Designing a nanobody against a HEPN domain-containing protein

The target is a HEPN domain-containing protein from Synechococcales.

Target sequence: MQGQGFHAQACYLAAQAAEKALKALVVATGVTPPHSHSLERLMELLDRQGLNVEPLRELRLKALTRMSSQTRYPQGDEAPADLFDAHDSEPALETATSVVGLATALLAG

Starting nanobody, numbered sequentially along the chain: QVQLVESGGGLVQAGGTLKLSCAASGSSITFNLRAWYRQAPGKQRELVASILGRSGTNYADSVKGRFTISKDNAENTLYLRMNSLKPEDTAVYYCKADSLEGPRVNSYWGQGTQVTVSS

Here is the predicted structure of the unmutated complex.
Amino acid sequence: MQGQGFHAQACYLAAQAAEKALKALVVATGVTPPHSHSLERLMELLDRQGLNVEPLRELRLKALTRMSSQTRYPQGDEAPADLFDAHDSEPALETATSVVGLATALLAG
Amino acid sequence: QVQLVESGGGLVQAGGTLKLSCAASGSSITFNLRAWYRQAPGKQRELVASILGRSGTNYADSVKGRFTISKDNAENTLYLRMNSLKPEDTAVYYCKADSLEGPRVNSYWGQGTQVTVSS
């Protein structure tokens, strides 16, 4: 019945993990990553560096990017814990897991 | 079905130069990572050099400054130029290519080419 802050924190950590994974790929392509939390912008930069990013385009990167902001900065007068539930955190974790997995596999080679 | 074929190995004296090639065929798949590995007798296979995307290169410390990885996308071929070769560079050299295919990275390996550096 509770999970006070659990879903908001899961969404935030998922967004942060995906961001760090994509920035690691950007560094590996020889480019300094931008000061950006936009997963889609990082993906587009990887595309410009010659990676096939189509599997990343199929993920909900815009939604995950917004969760990084929404979990840190209240929308109106509602606390972040009141704005998120499992409907938010489960897809966020799935998306982040996919991004991290793909990045890790490419960087390991 | 992707097929990677290495060539350019052989016997060379220490201080010499070789250029390895790896031709990819059987698909128009874009490879996100391309790499050279080597395996000396009794040792584990190790990364020598890699290219991520267009130009993101990485080298093992033992070959940095002596080896250069490059590619020719028009011919779908990966290269390794090896200068200042040492007996320690003696190994079977393998070409590797990784692609994103749906939710996973698939890896493709060549059969290897022998490089032998005599003292």
């Amino acid at each position: 019945m509770q999970g006070q802050g659990f879903h908001a924190q899961a969404c935030y950590l998922a967004a942060q993990a995906a961001e760090k994974a994509l920035k690691a790929l950007v560094v590996a392509t020889g480019v300094t990553p931008p000061h950006s939390h936009s997963l889609e912008r990082l993906m587009e930069l990887l595309d410009r560096q010659g990676l096939n990013v189509e599997p990343l385009r199929e993920l909900r990167l815009k939604a995950l990017t917004r969760m990084s902001s929404q979990t840190r900065y209240p929308q109106g007068d509602e606390a972040p814990a009141d704005l998120f539930d499992a409907h938010d955190s489960e897809p966020a974790l799935e998306t982040a897991t996919s991004v991290v997995g793909l990045a890790t596999a490419l960087l390991a080679g | 079905q992707v097929q990677l074929v290495e060539s350019g190995g052989g016997l060379v004296q220490a201080g010499g130069t070789l250029k390895l090639s790896c031709a990819a065929s059987g698909s128009s798949i874009t490879f996100n990572l391309r790499a050279w590995y080597r395996q000396a007798p009794g040792k584990q296979r190790e990364l020598v050099a890699s290219i991520l995307g267009r130009s993101g290169t990485n080298y093992a410390d033992s070959v940095k400054g002596r080896f250069t990885i490059s590619k020719d996308n028009a011919e779908n071929t990966l290269y390794l130029r090896m200068n200042s070769l040492k007996p320690e560079d003696t190994a079977v050299y393998y070409c590797k290519a990784d692609s994103l295919e749906g939710p996973r990275v698939n890896s493709y390996w060549g059969q290897g080419t022998q490089v032998t550096v005599s003292s």

All structures and outcomes here are computed, so stronger or weaker binding is a prediction and never a measurement.

1. Problem: What do L33M in CDR1 and G56F in CDR2 do to the starting nanobody, our first parent? Solution: Predicted binding is much weaker, and both edits are dropped. In the parent, L33 rests against target G109, while G56 just grazes target A28, T29 and G30. The variant has no reliable binding pose. A phenyl ring may not fit where glycine sat, but the paired edits leave the cause open.

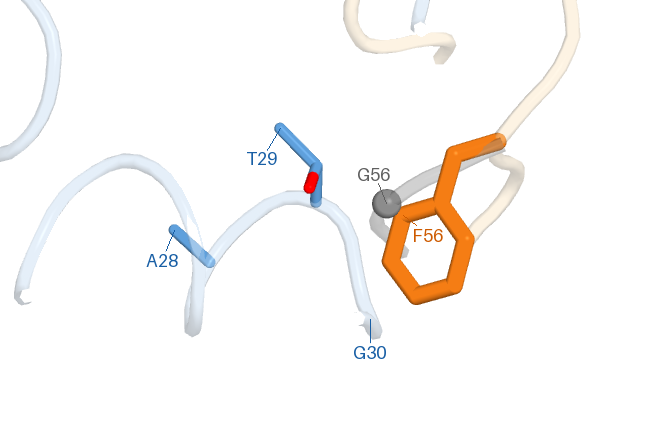
G56F beside target A28, T29 and G30, with the old side chain gray, the new one orange and target residues blue. Here and below, any dashes link polar atoms that lie close in one sampled model; the discussion ignores those that don't recur across predictions.

2. Problem: How does S107D in CDR3 fare? Solution: Predicted binding is about the same, so the parent stays. Neither serine nor aspartate here makes lasting contact with the target. Elsewhere, binder R34 gains backbone hydrogen bonds to target L106 and L107 and meets G109, while binder T30, N32 and L33 each give up some packing. These shifts may offset one another.

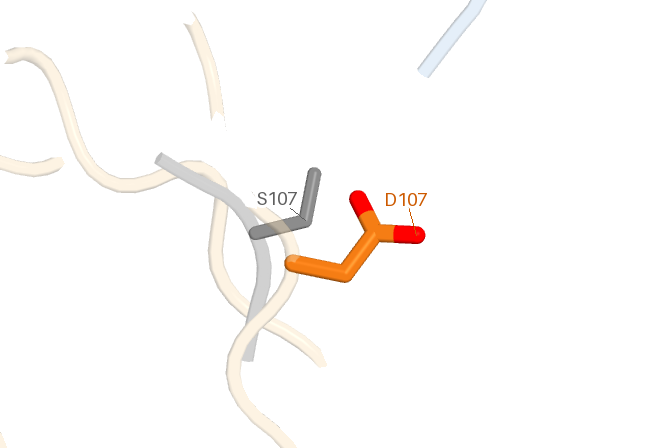
S107D, with no target residue near enough to draw.

3. Problem: What happens with V105Y in CDR3? Solution: The variant has weaker predicted binding and is set aside. Valine nestles against L102, A105 and L106 on a target helix. Tyrosine keeps A105 and hydrogen-bonds to its backbone, but loses both leucines. Binder L100 also leaves target L106, and binder T30 leaves target N52. The new bond seems a poor trade for snug nonpolar packing.

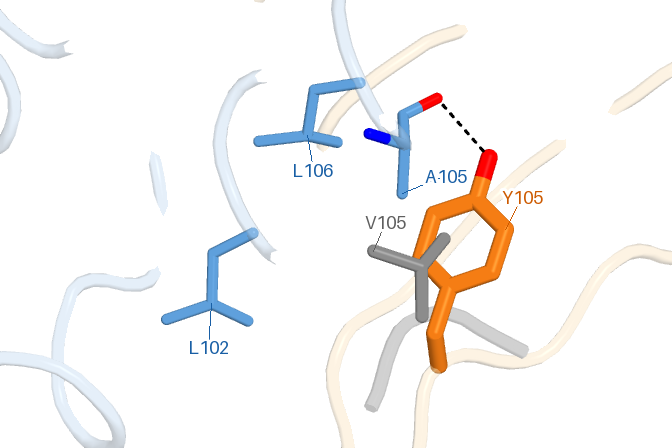
V105Y with target L102, A105 and L106.

4. Problem: What comes of pairing S50G in CDR2 with K96M in CDR3? Solution: Predicted binding becomes far weaker, and neither edit is kept. Both original residues only brush G109, the last residue of the target chain, yet the variant finds no convincing pose. Losing a hydroxyl and a positive charge near that chain end could matter, though such light contacts explain little.

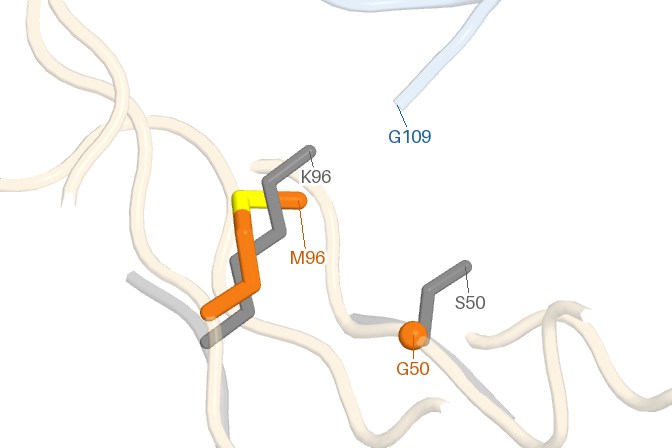
K96M and S50G near target G109.

5. Problem: How does G56N in CDR2 compare with the parent? Solution: It gives much weaker predicted binding and is discarded. Glycine lies lightly against target A28, T29 and G30, and with asparagine no dependable pose emerges. Glycine takes up little room and allows backbone angles that other residues resist, and either property may be needed here.

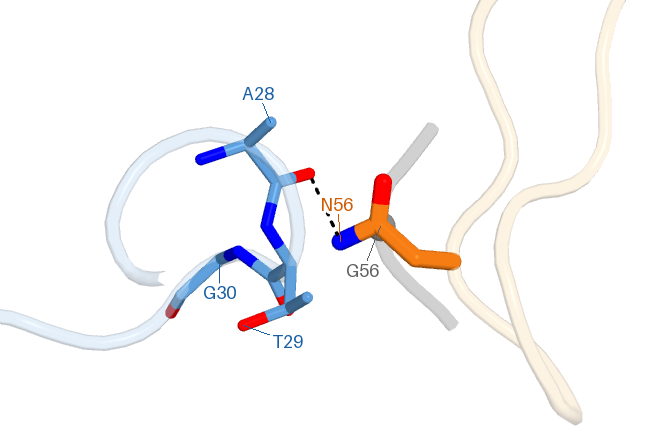
G56N beside target A28, T29 and G30.

6. Problem: What does P103F in CDR3 do? Solution: Predicted binding is stronger, and this variant becomes the parent. Proline hardly reaches target L102, whereas phenylalanine lies across target P55, L59, S98 and L102. Covering this largely nonpolar patch with a ring probably outweighs the contact that binder L100 loses with target L106.

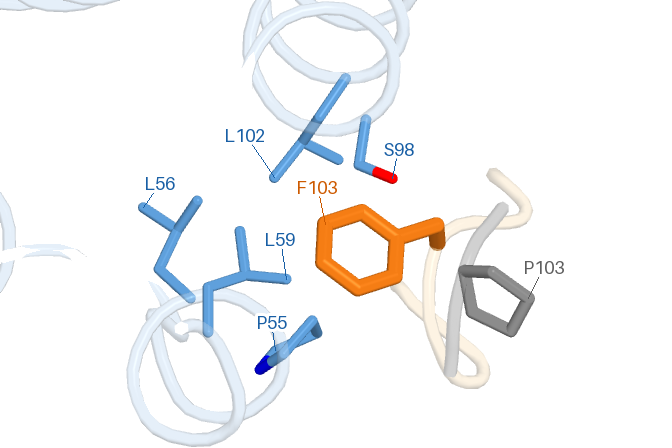
P103F with target P55, L56, L59, S98 and L102.

7. Problem: What is the effect of L33Y in CDR1? Solution: Predicted binding is essentially unchanged, and the edit is not adopted. Tyrosine leans on target G109 just as leucine does, while binder V105 slips off target A105. The ring appears to fit without finding a new partner.

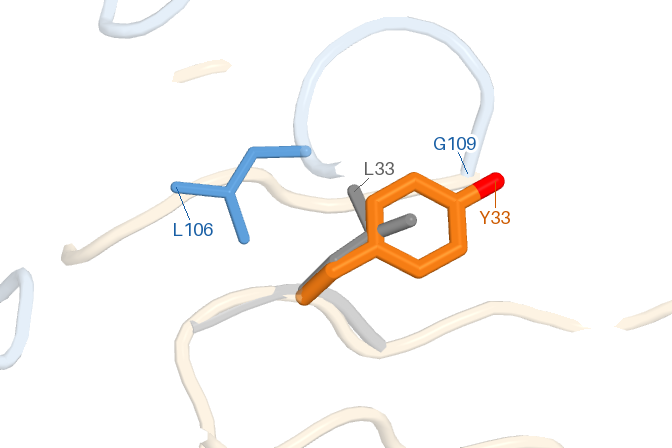
L33Y near target L106 and G109.

8. Problem: What does G56F do on its own? Solution: The result is far weaker predicted binding, so the parent stands. Glycine's light touch on target A28, T29 and G30 gives way to a model with no reliable pose. As with asparagine, the side chain may crowd the target or strain CDR2. This edit could therefore be enough to explain variant 1.

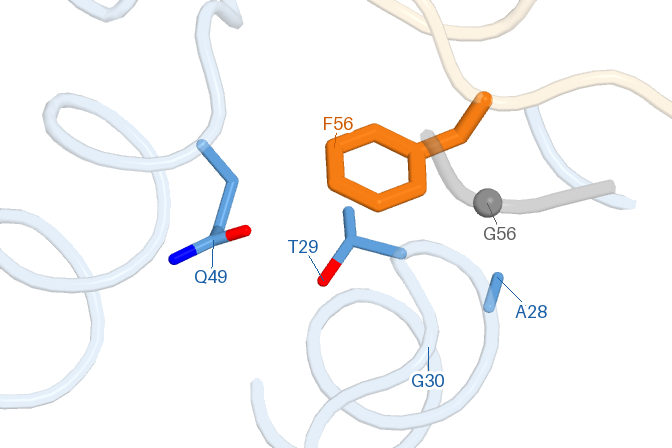
G56F with target A28, T29, G30 and Q49.

9. Problem: How do G53R in CDR2 and V105I in CDR3 fare together? Solution: Predicted binding is much weaker, and both are dropped. In the parent, G53 skims target Q49, G50 and L51, and V105 sits against target A105. The variant has no trustworthy pose. Replacing glycine with a long, charged arginine is the more drastic change, but neither edit is tested alone.

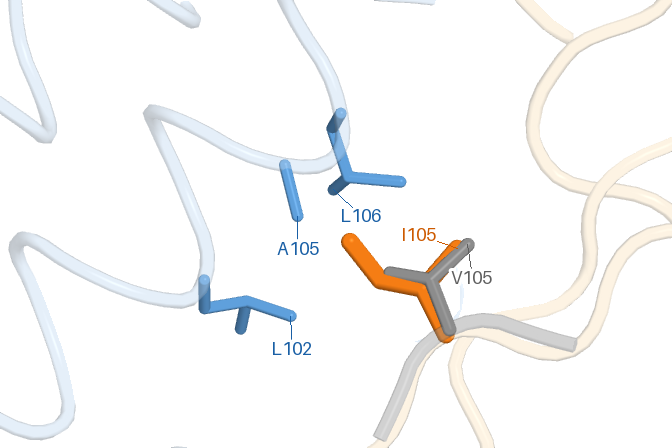
V105I near target L102, A105 and L106, with the variant overlaid on the parent's pose.

10. Problem: What about L52M in CDR2 with L100F in CDR3? Solution: The pair gives stronger predicted binding, and both edits enter the parent. Methionine keeps leucine's contacts with target A28 and T29, and trades L51 for L25 and L106. Phenylalanine keeps target P55 and L102 and adds L106. Binder L33 also reaches target L106, although binder F103 leaves target S98 and L102. Closer nonpolar packing around L106 may explain the gain, which belongs to the pair.

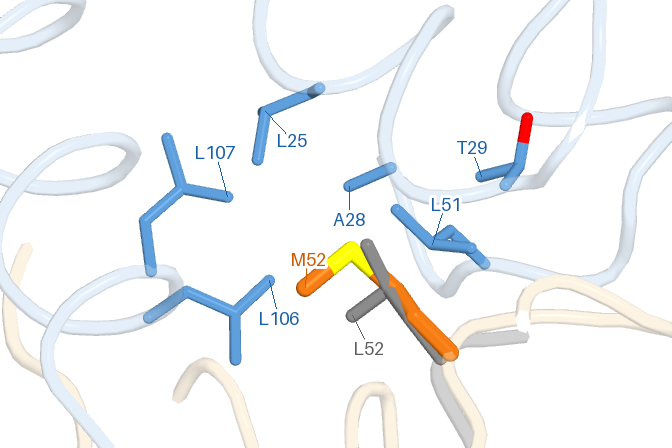
L52M among target L25, A28, T29, L51, L106 and L107.

11. Problem: What follows from R54S in CDR2 plus F100Y in CDR3? Solution: Predicted binding turns far weaker, and the variant is rejected. The parent's R54 hydrogen-bonds to the backbone of target R48 and Q49 and lies against Q49, while its F100 covers target P55, L102 and L106. No reliable pose remains after the edits. Shortening the arginine or adding a hydroxyl at a nonpolar patch could each contribute.

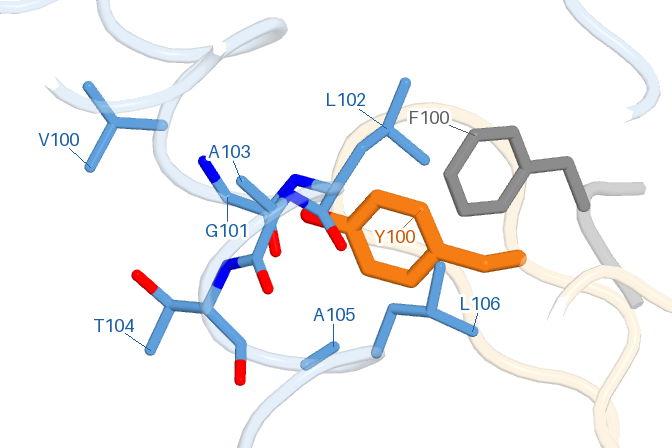
F100Y near target L102, A105 and L106, with the variant overlaid on the parent's pose.

12. Problem: How do the neighboring CDR2 edits R54L and S55N perform? Solution: Predicted binding is weaker, so neither carries forward. Leucine preserves the packing and backbone-to-backbone hydrogen bond with target Q49, but loses arginine's bond to the target R48 backbone. Asparagine, like serine, only grazes target T29. Binder K96 also loses a hydrogen bond to the target G109 backbone. The missing bonds are a plausible cause, though the edits cannot be separated.

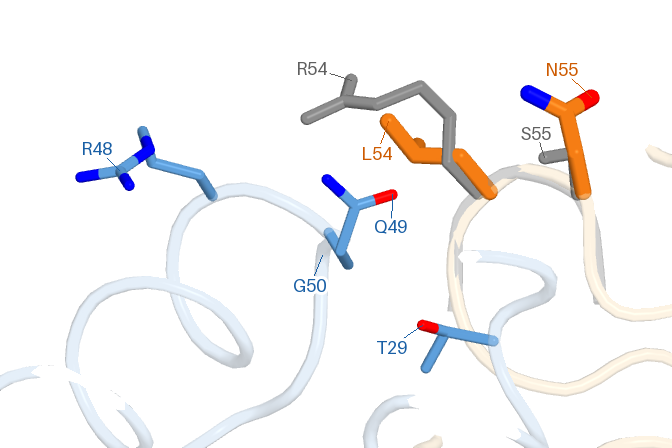
R54L and S55N with target T29, R48, Q49 and G50.

13. Problem: What does F100Y do alone? Solution: Much weaker binding is predicted, and the parent keeps phenylalanine. Tyrosine retains target P55, L102 and L106, and adds packing and a backbone hydrogen bond at target N52. Binder F103 regains target S98 and L102, while binder L33 loses target L106. These contacts do not explain so large a drop. One possibility is that the hydroxyl is costly to bury where nonpolar leucine and phenylalanine both fit.

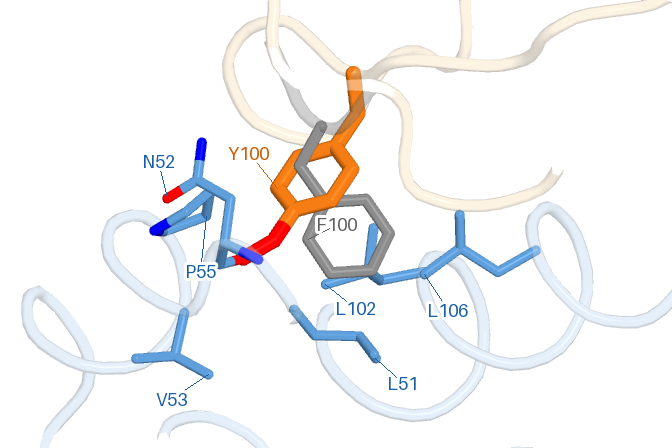
F100Y with target L51, N52, V53, P55, L102 and L106.

14. Problem: What happens when G53D in CDR2 joins V105L in CDR3? Solution: The variant shows weaker predicted binding and is dropped. The nanobody docks in a different pose. Binder position 53 moves from the edge of target Q49 and L51 to graze L107, and binder position 105 leaves target A105 and L106 for K20. Either the new charge or the larger side chain could disturb the original fit.

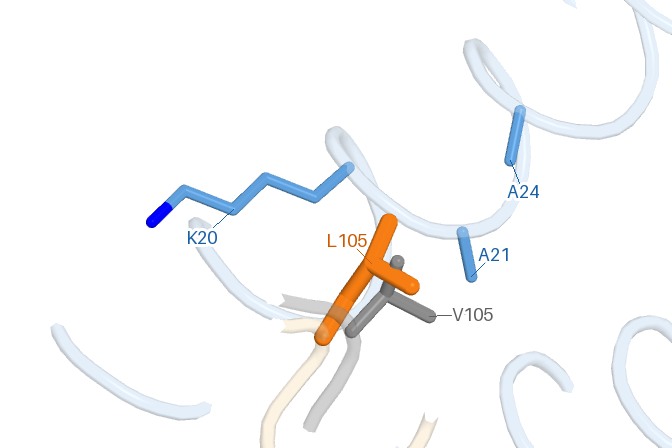
V105L near target K20, A21 and A24, with the parent overlaid on the new pose.

15. Problem: What do T30Y and L33Y do together in CDR1? Solution: Predicted binding is stronger, making this variant the parent. Threonine touches only target N52, but Y30 stretches along the target loop of G50, L51 and N52 and hydrogen-bonds to the G50 backbone. Y33 keeps leucine's contacts with target L106 and G109, and binder M52 exchanges target L25 for L107. Since L33Y made little difference on an earlier parent, Y30 is the likelier source of the gain, though it is not tested alone.

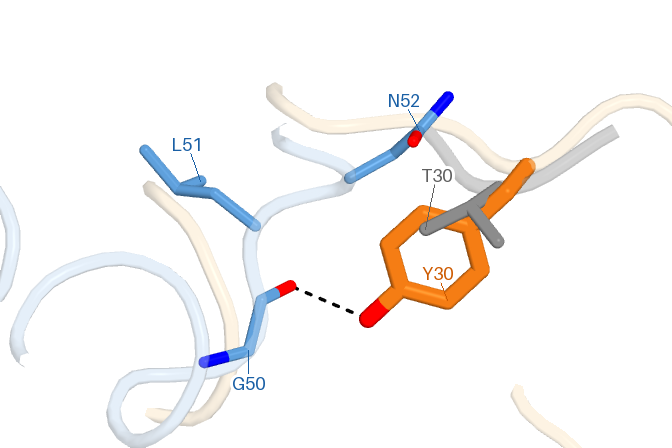
T30Y with target G50, L51 and N52.

16. Problem: What is the outcome of Y33G in CDR1? Solution: Predicted binding is far weaker, and tyrosine stays. The ring rests on target L106 and G109, whereas glycine scarcely reaches L106. Binder K96 also loses its hydrogen bond to the target G109 backbone. Leucine and tyrosine both serve here, which suggests that the position needs bulk more than one particular side chain.

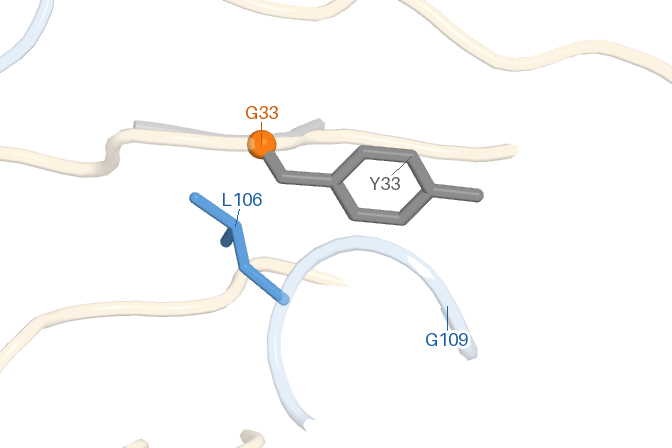
Y33G near target L106 and G109.

17. Problem: How does Y30S in CDR1 combine with G56S in CDR2? Solution: Much weaker predicted binding rules out the pair. S30 keeps target N52 but loses tyrosine's packing on G50 and L51 and its bond to the G50 backbone. S56 comes closer than glycine, meeting target T29 and hydrogen-bonding to the A28 backbone, while binder M52 loses target L51 and L107. Both the lost ring and a disturbed CDR2 could be responsible.

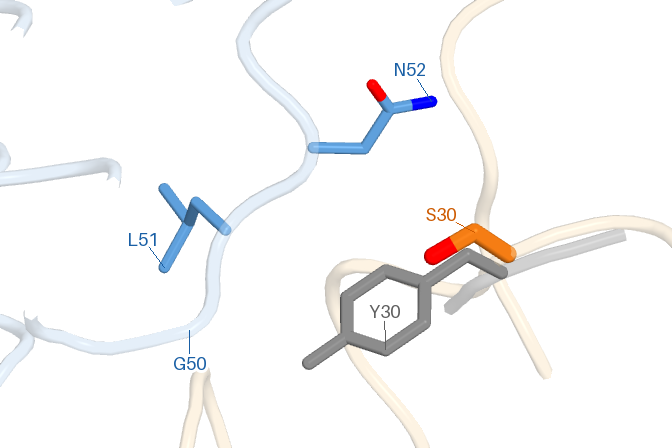
Y30S with target G50, L51 and N52.

18. Problem: What do M52N in CDR2 and F100W in CDR3 bring? Solution: Predicted binding is far weaker, and the parent is retained. Its M52 fits among target A28, T29, L51, L106 and L107, and its F100 covers target P55, L102 and L106. The variant yields no reliable pose. Asparagine may be too polar for its site, tryptophan too large for its own, or both.

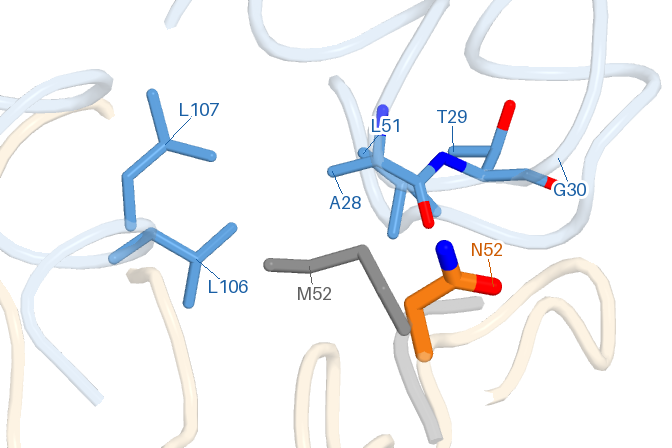
M52N near target A28, T29, L51, L106 and L107, with the variant overlaid on the parent's pose.

The best design is variant 15, carrying T30Y, L33Y, L52M, L100F and P103F. Its interface is modelled with confidence, and its predicted binding is much stronger than that of the starting nanobody.

Final sequence: QVQLVESGGGLVQAGGTLKLSCAASGSSIYFNYRAWYRQAPGKQRELVASIMGRSGTNYADSVKGRFTISKDNAENTLYLRMNSLKPEDTAVYYCKADSFEGFRVNSYWGQGTQVTVSS

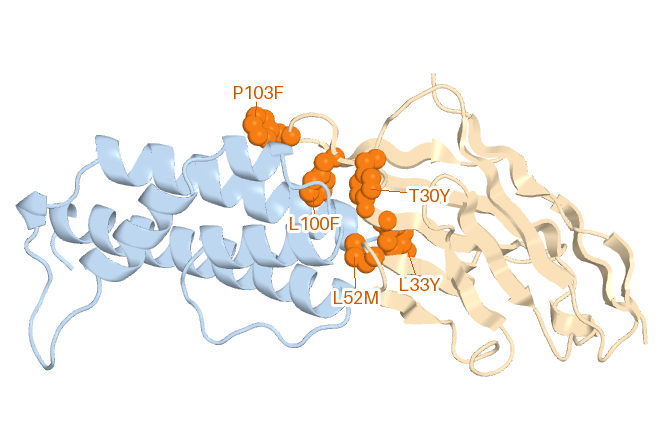
The final complex, with the target pale blue, the binder pale orange and side chains that differ from the start as orange spheres.

The predictions favor a binder that covers the target's nonpolar surface around L51, P55, L102 and L106. On the binder, that means phenylalanine at 100 and 103, a flexible nonpolar methionine at 52, a compact valine at 105 and a bulky residue such as leucine or tyrosine at 33. Around this core, the favored design hydrogen-bonds to the target's backbone: binder Y30 to G50, N32 to N52, R54 to R48 and Q49, and both framework Y37 and K96 to G109.

The predictions argue against replacing binder G56, removing the side chain at 33, or placing tyrosine at 100 or 105. Charged residues at binder 53 and asparagine at 52 are also best treated with caution, although that evidence comes only from paired edits. An extra hydrogen bond does not by itself make predicted binding stronger, especially where it comes at the expense of nonpolar packing.